# Reading a nanobody interface, mutant by mutant

The starting design is a 112-residue nanobody (VHH) modelled against a helical patch on an antibiotic biosynthesis monooxygenase from Betaproteobacteria. All structures and binding effects here are computed, not measured.

Target sequence: MITATFIFDKKQFDDQFHALDKLIADAARASTDYLGEETWENPTSGRISTVYYWRTEIGLRELMVNPHHLEAKRRYSEWLSGYRVEIAKVLRCYGDGLLSSTVELSEMITTA

Starting design: EVQLVESGGGLVQAGGSLRLSCVASGIDISDNLMAWYRQPPGNERDWVATILGGSIAYADSVKGRFTVSRDNAKNTLYLQMNSLEPEDTATYYCWDYGRDIWGQGTLVTVSS

Here is the predicted structure of the unmutated complex.
């Protein structure tokens, strides 16, 4: 399992951002490798972190070469005041099973 | 100083072939998302092709005729253009997605 973590400071989001974001989200959800996403916000700074979960790196790479993703990257400074992306391999996932999740991680979670 | 430098453009007859090169300096492009764009005379920049690892995407207008490759030892991105048509006449640019850096472009003119 691969995570792609998109960390950013929002400047402004307009109708063009939302239209492009929907096209990228639709492409991601069409992949059999896409497991879902979770969004976190730092309440002090307002910084946003969205963690995307992928079964394999192949699905992530196919999304990254998608023309809609490229267009969003070319225009990012219209919407963001800064960002970074962190791509990581998940070595293991465990917990007590009590956190609800919007991502397909059930087979990866080992109950302690 | 980070630079991308395209070369290999020129005048070619329809049906001919050219190989464009994009040499990077000051940045290692081995694992970077790289793209080719082209700007026909009097028109906007159009996406041509994108590469990230084993994932490659092509615009429909060039699919089967153009091939992207990368030589990590030479820090160079290539665009092999076969079966050239007059509609392929444009200035061709390489782009480093991660650093948002463009080359100066190389002109390709395809005569009938």
């Amino acid at each position: 399992m691969i995570t792609a973590t998109f960390i950013f400071d929002k400047k402004q989001f307009d109708d063009q951002f939302h239209a492009l974001d929907k096209l990228i989200a639709d492409a991601a959800r069409a992949s059999t490798d896409y497991l879902g996403e979770e969004t976190w916000e730092n309440p002090t700074s307002g910084r946003i972190s969205t963690v995307y979960y992928w079964r394999t790196e192949i699905g992530l790479r196919e999304l990254m070469v998608n023309p809609h993703h490229l267009e969003a990257k070319r225009r990012y400074s219209e919407w963001l005041s800064g960002y970074r992306v962190e791509i990581a391999k998940v070595l293991r996932c465990y917990g007590d099973g009590l956190l609800s999740s919007t991502v397909e991680l059930s087979e990866m979670i080992t109950t302690a | 100083e980070v630079q991308l430098v395209e070369s290999g453009g020129g005048l070619v007859q329809a049906g001919g072939s050219l190989r464009l090169s994009c040499v990077a300096s000051g940045i290692d492009i081995s694992d970077n998302l790289m793209a080719w764009y082209r700007q026909p005379p009097g028109n906007e920049r159009d996406w041509v092709a994108t590469i990230l690892g084993g994932s490659i995407a092509y615009a429909d207008s060039v699919k089967g005729r153009f091939t992207v490759s990368r030589d990590n030892a030479k820090n160079t991105l290539y665009l092999q253009m076969n079966s050239l048509e007059p509609e392929d006449t444009a200035t061709y640019y390489c782009w480093d997605y991660g650093r948002d850096i463009w080359g100066q472009g190389t002109l390709v003119t395809v005569s009938s």

Numbering is sequential along each chain and follows no antibody scheme. The binder's CDR2 (T50, L52, S55, A57) covers target R61, E62, M64, V65 and L70, while L33 in CDR1 meets target M64 and L70. In CDR3, W95 and Y97 lie against target H69, L70, K73 and R74. Framework W47 rests on target P67 and L70, and Y37 on target R74.

Every substitution is in the binder. Each mutant is made from, and compared with, the running best, initially the starting design.

## 1. T50→L/W95→D

T50 touches target V65 and L70, and W95 lies against target L70, K73 and R74. Would T50→L/W95→D hurt binding?

Yes, it is predicted to hurt badly, leaving no reliable bound pose. Losing tryptophan's broad surface or crowding position 50 could be responsible, but the pair cannot be separated.

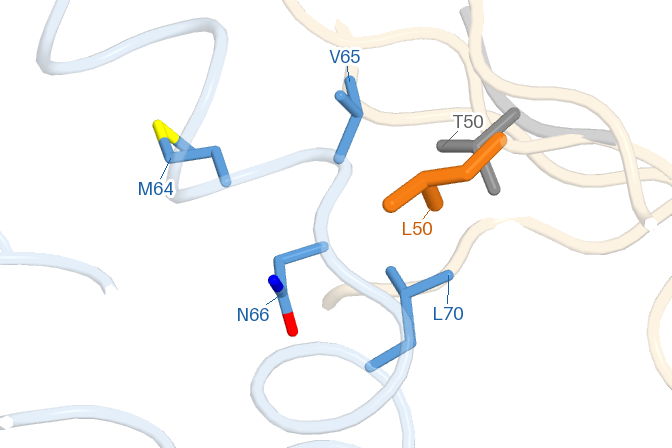
T50→L laid onto the earlier design's pose near target M64, V65 and L70, with the old side chain gray, the new one orange and target residues blue. Here and below, any dashes link polar atoms that lie close in one sampled model; some don't hold up in repeat predictions, and the text doesn't count them.

## 2. G54→S

G54, in CDR2, only grazes target R61. Does G54→S favour or disfavour binding?

It does neither in the prediction, and is not kept. S54 makes no lasting contact, which probably explains the indifference. Neighbouring S55 trades its hydrogen bond to target E62 for simple packing.

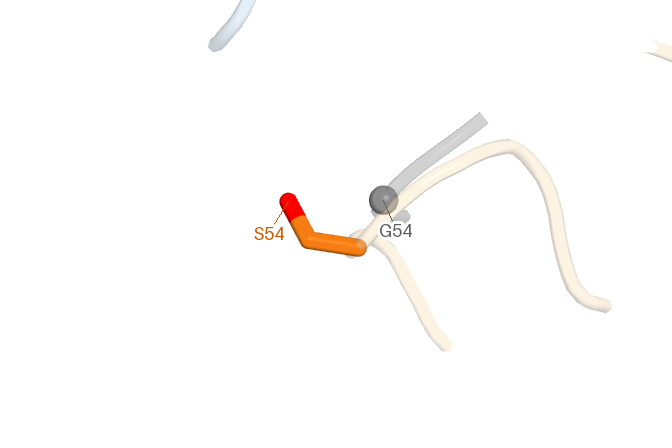
G54→S, with no target residue close enough to be drawn.

## 3. L33→F/I56→T

L33 contacts target M64 and L70, while I56 in CDR2 has no consistent partner. If only mutants that improve binding are worth keeping, does L33→F/I56→T qualify?

It doesn't; predicted binding falls sharply, and the pose becomes uncertain. The ring at the interface is the likelier culprit, though this pair alone cannot show that.

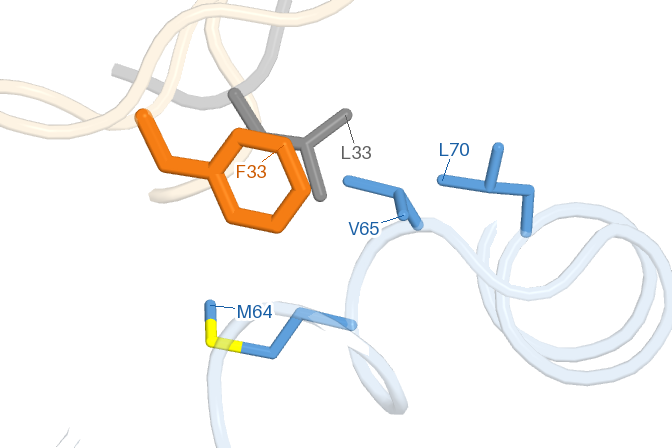
L33→F beside target M64, V65 and L70.

## 4. L52→F

L52 rests against target R61 and M64. Is L52→F an improvement or a regression?

A predicted improvement, and the new running best. F52 keeps the same partners, and its flat ring may cover the arginine stem and methionine more fully. Y97 gains target M64, while W47 loses target L70 and S55 its hydrogen bond to target E62.

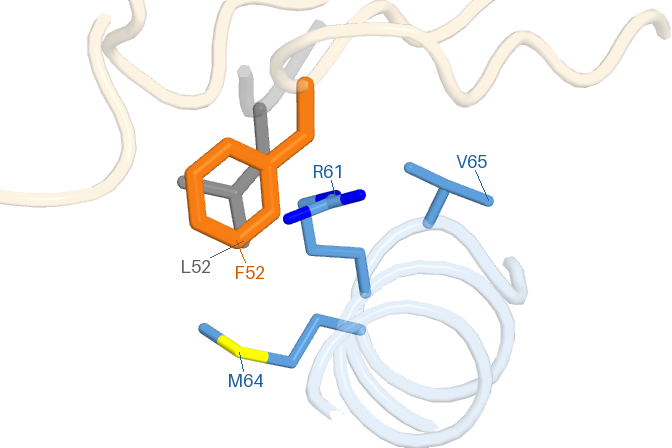
L52→F beside target R61, M64 and V65.

## 5. L33→G/Y97→F

L33 meets target M64 and L70. Y97 touches both, plus target H69 and K73, hydrogen-bonding to H69 and, through backbone, to K73. Does L33→G/Y97→F make a better or a worse binder?

A far worse one by prediction, with no dependable pose. Glycine removes a hydrophobic side chain and phenylalanine removes a hydroxyl; either loss, or both, could matter.

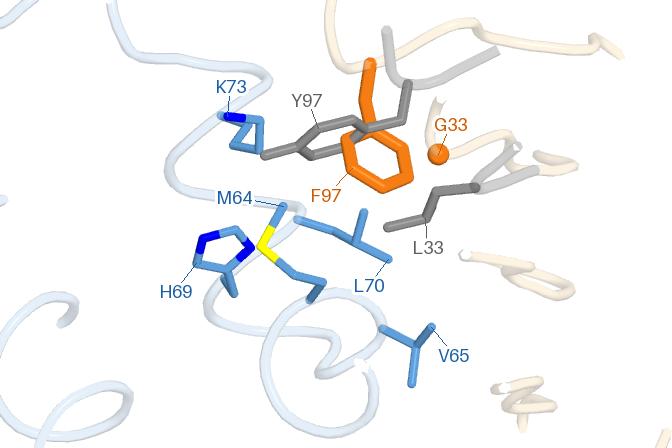
L33→G and Y97→F near target M64, H69, L70 and K73.

## 6. T50→M/G54→Y

T50 sits against target V65 and L70, and G54 now has no regular contact. Would T50→M/G54→Y weaken the binder's hold?

Yes, a large loss is predicted, and no convincing complex forms. This second failure with a bigger residue at 50 suggests limited room, but tyrosine could also disturb the loop at 54.

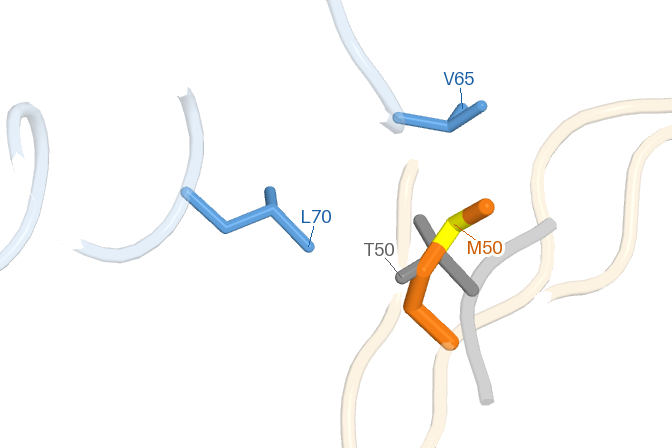
T50→M beside target V65 and L70.

## 7. S55→D

S55 touches target R61 and V65. Is S55→D favourable or unfavourable for binding?

It is predicted to be strongly unfavourable, and the binder finds no settled placement. Although target R61 offers a positive charge, target E62 is also close. Repulsion from it, or the cost of burying a carboxylate against valine, may dominate.

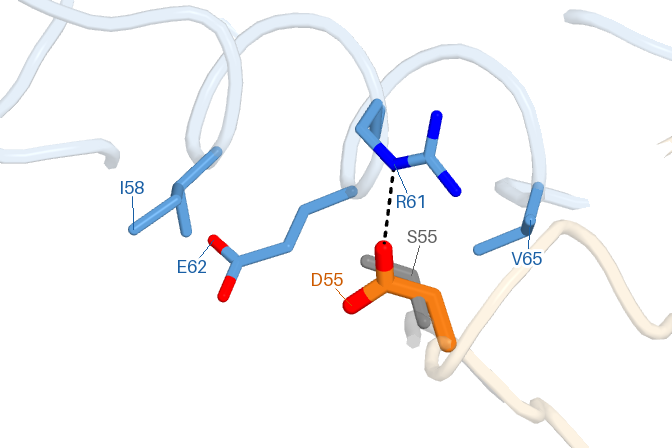
S55→D near target R61, E62 and V65.

## 8. L33→F

L33 still lies against target M64 and L70. Does L33→F alone earn a place by improving binding?

It doesn't; computed binding drops steeply, without a trustworthy pose. Phenylalanine is thus damaging even without I56→T, probably because a rigid ring does not fit the space leucine occupies.

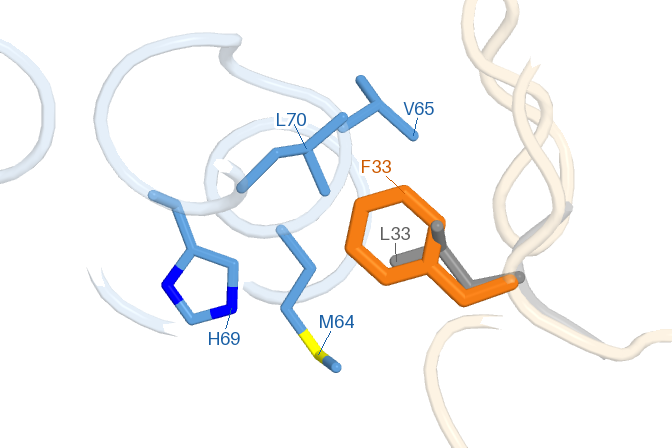
L33→F laid onto the earlier design's pose, near target M64, V65, H69 and L70.

## 9. L33→Y

Consider the same leucine, with the same target partners, M64 and L70. Is L33→Y a step forward or back?

A large step back in the prediction, again with no credible pose. Adding a hydroxyl does not rescue the ring, which supports bulk as the problem.

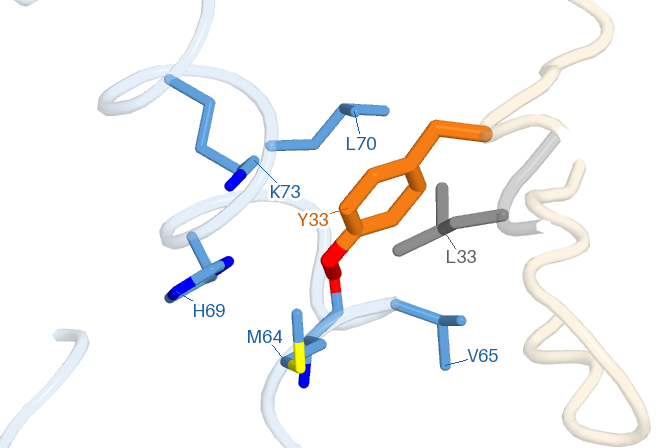
L33→Y near target M64, H69, L70 and K73.

## 10. S55→P

S55 contacts target R61 and V65. Does S55→P give a better or a worse binder?

Neither; predicted binding stays comparable, and serine is retained. P55 keeps both contacts and adds target E62, while binder D31 forms a salt bridge with target R61. A compact, uncharged residue seems sufficient here, and extra contacts do not guarantee a gain.

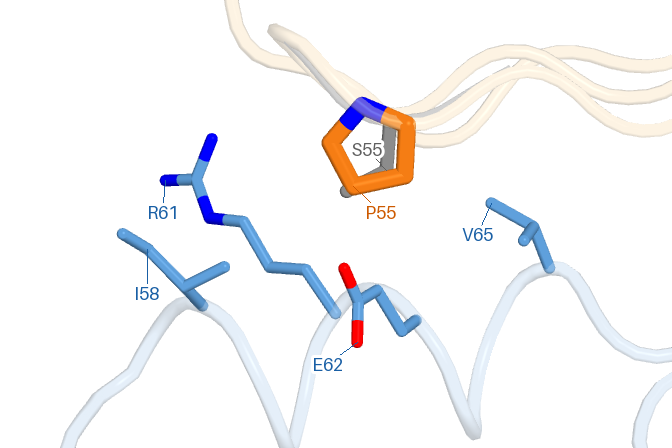
S55→P near target R61, E62 and V65.

## 11. A57→W

A57 rests on target V65. Would A57→W harm binding?

Yes, severe harm is predicted, and the binder can no longer be placed with confidence. Alanine's methyl group already reaches the valine, so a large indole probably pushes the surfaces apart.

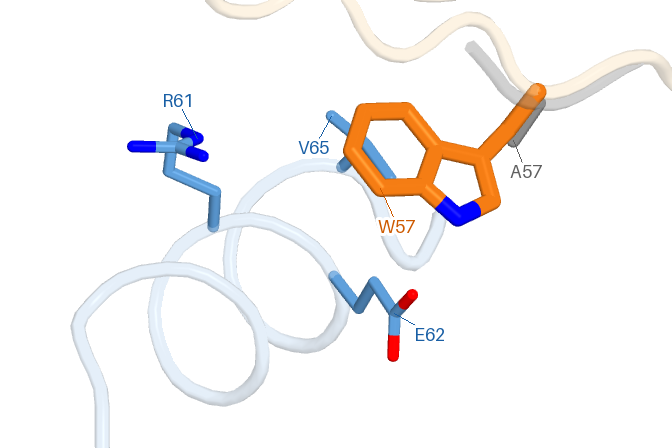
A57→W laid onto the earlier design's pose, near target R61, E62 and V65.

## 12. F52→I

F52 covers target R61 and M64. Does F52→I favour or disfavour binding?

It heavily disfavours modelled binding, leaving the pose unresolved. Leucine is accommodated here and is the same size as isoleucine, so shape is the likely issue: branching next to the backbone may prevent the same fit.

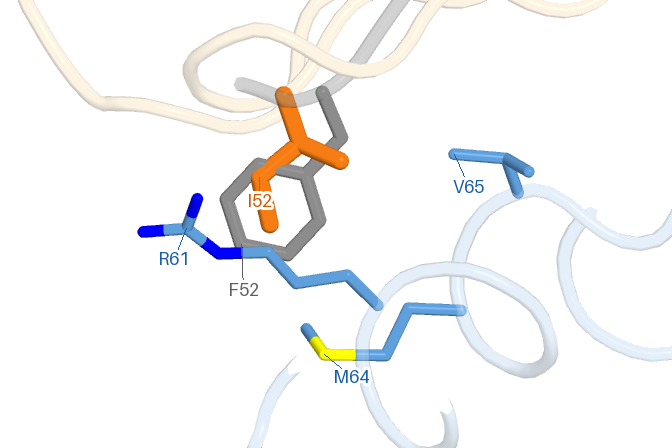
F52→I beside target R61, M64 and V65.

## 13. F52→L/G98→D

F52 touches target R61 and M64, and G98 in CDR3 just brushes target K73. Does F52→L/G98→D qualify as a gain?

It doesn't; predicted binding is about flat, so the running best stands. L52 holds the same partners, and D98 only brushes the lysine. Since leucine trailed phenylalanine earlier, aspartate may compensate through charge attraction, but it is not tested alone and the contacts show no such gain.

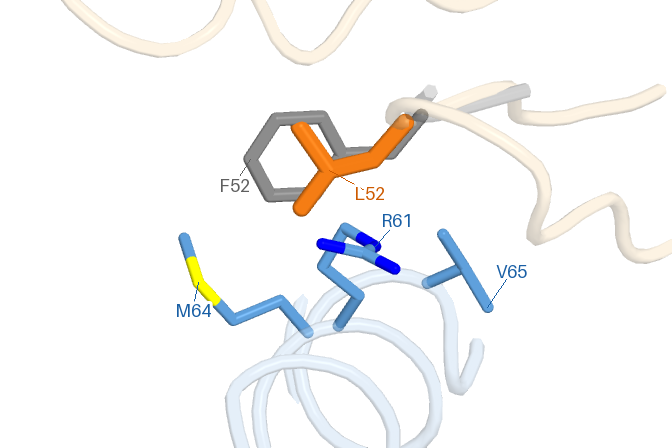
F52→L beside target R61, M64 and V65.

## 14. Y97→W

Y97 lies among target M64, H69, L70 and K73, with a hydrogen bond to H69 and a backbone one to K73. Is Y97→W an improvement or a regression?

A large predicted regression. W97 keeps most of these contacts but loses L70 and the hydrogen bond to H69, while W47 regains target L70. The bigger ring system apparently fits this spot less well.

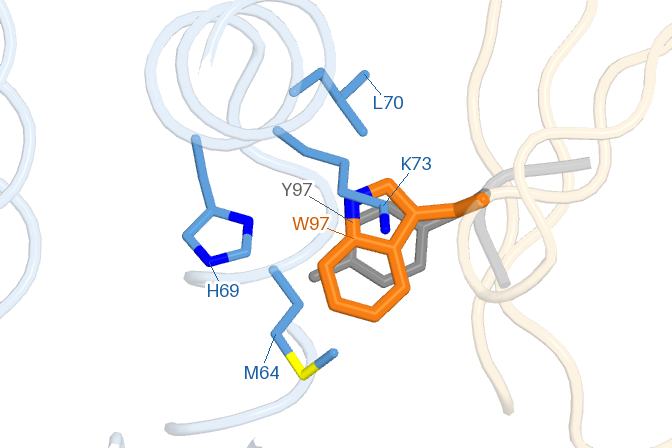
Y97→W among target M64, H69, L70 and K73.

## 15. A35→S

A35, in CDR1, makes only glancing contact with target L70. Does A35→S leave the binder better or worse?

Worse, according to the prediction. S35 remains marginal and W47 gains target L70, but W95 loses it, Y97 loses packing with target H69, and framework W102 leaves target R74. The added hydroxyl may unsettle the aromatic residues around it.

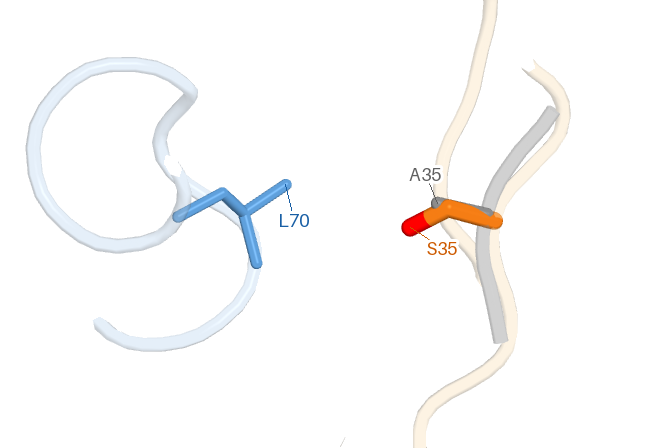
A35→S near target L70.

## 16. L33→V/D100→I

L33 contacts target M64 and L70, while D100 in CDR3 has no persistent partner. Would L33→V/D100→I hurt binding?

No, it is predicted to help, and both substitutions join the running best. V33 touches only target M64, and I100 reaches target K73 and Y76. T50 gains a hydrogen bond to the target V65 backbone, while Y97 loses its backbone bond to target K73. New hydrophobic contact at 100 and less crowding at 33 are both plausible, but neither is isolated.

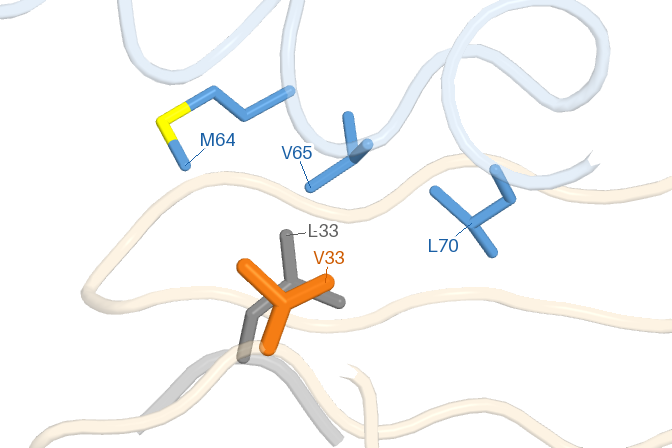
L33→V beside target M64, V65 and L70.

## 17. V33→Y

V33 sits against target M64. Does V33→Y work for or against binding?

Strongly against it in the prediction, with no reliable pose. Tyrosine fails in this background too, reinforcing the inference that position 33 lacks room for a ring.

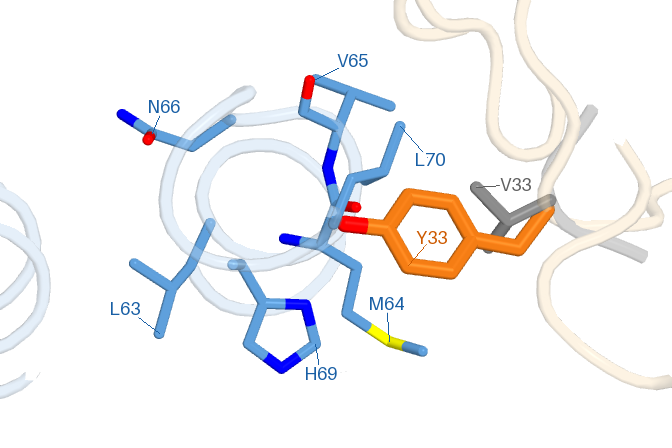
V33→Y laid onto the earlier design's pose, near target M64, V65, H69 and L70.

## 18. Y97→H

Y97 now touches target M64, H69 and K73. If the bar is improved binding, does Y97→H clear it?

It doesn't; predicted binding goes far down. H97 retains only target K73, and T50 loses its hydrogen bond to target V65, although I100 gains target Y83. The smaller, more polar ring probably cannot span the patch tyrosine covers.

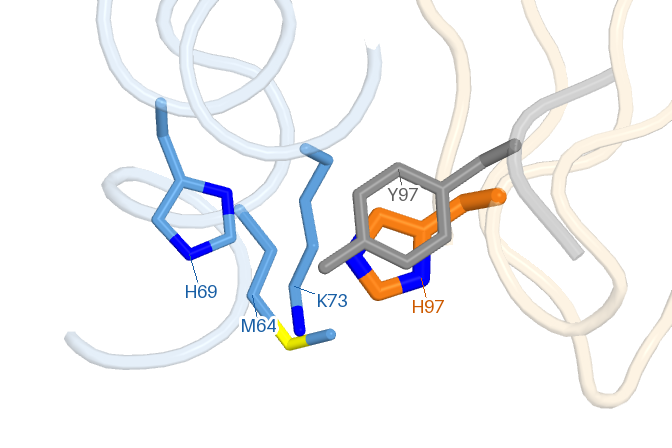
Y97→H near target M64, H69 and K73.

## 19. T50→S

T50 contacts target V65 and L70 and hydrogen-bonds to the V65 backbone. Is T50→S an improvement or a regression?

A predicted improvement, and it is kept. S50 gives up L70 but preserves its packing and hydrogen bond with V65. V33 now reaches target V65 and L70, and Y97 regains L70. Removing a methyl group seems to let these neighbours settle closer.

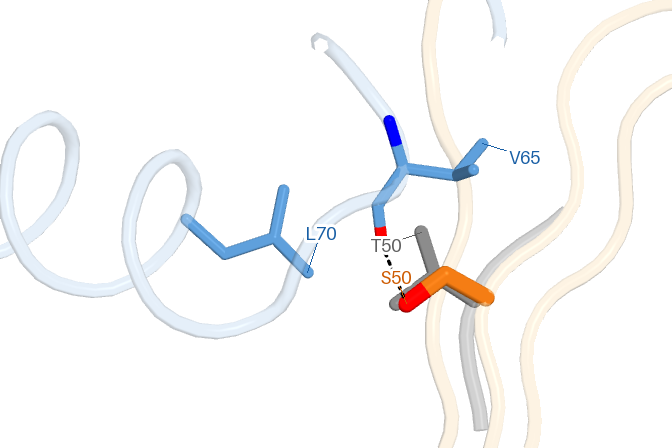
T50→S beside target V65 and L70.

## What this target wants from a binder

The overall best carries L33→V/T50→S/L52→F/D100→I. It is predicted to bind far better than the starting design, with a confidently modelled interface.

Final design: EVQLVESGGGLVQAGGSLRLSCVASGIDISDNVMAWYRQPPGNERDWVASIFGGSIAYADSVKGRFTVSRDNAKNTLYLQMNSLEPEDTATYYCWDYGRIIWGQGTLVTVSS

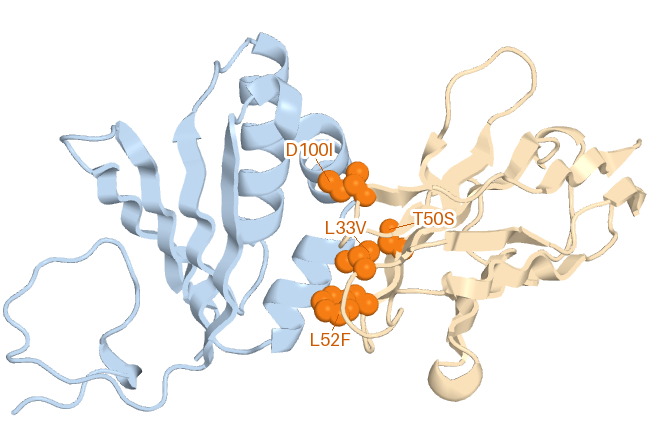
The whole final complex, with the target pale blue, the binder pale orange and side chains that differ from the start as orange spheres.

The predictions favour modest side chains against the hydrophobic centre formed by target M64, V65 and L70: a small aliphatic residue at binder position 33, serine at 50 to hydrogen-bond with the V65 backbone, and alanine at 35 and 57. Position 55 suits a compact, uncharged residue, either serine or proline.

Around that centre, they favour larger side chains: phenylalanine at 52 over target R61 and M64, and tyrosine at 97 across target M64, H69, L70 and K73. Isoleucine at 100 extends the interface to target Y76, though its benefit is seen only together with V33. W95 spans target L70, K73 and R74, while Y37 and W102 also meet R74 and W47 covers target P67; none of these binder residues is varied alone.

The predictions argue against aromatic rings at 33, serine at 35, isoleucine at 52, aspartate at 55, tryptophan at 57, and tryptophan or histidine at 97. Larger residues at 50 also look risky, although they appear only in double mutants.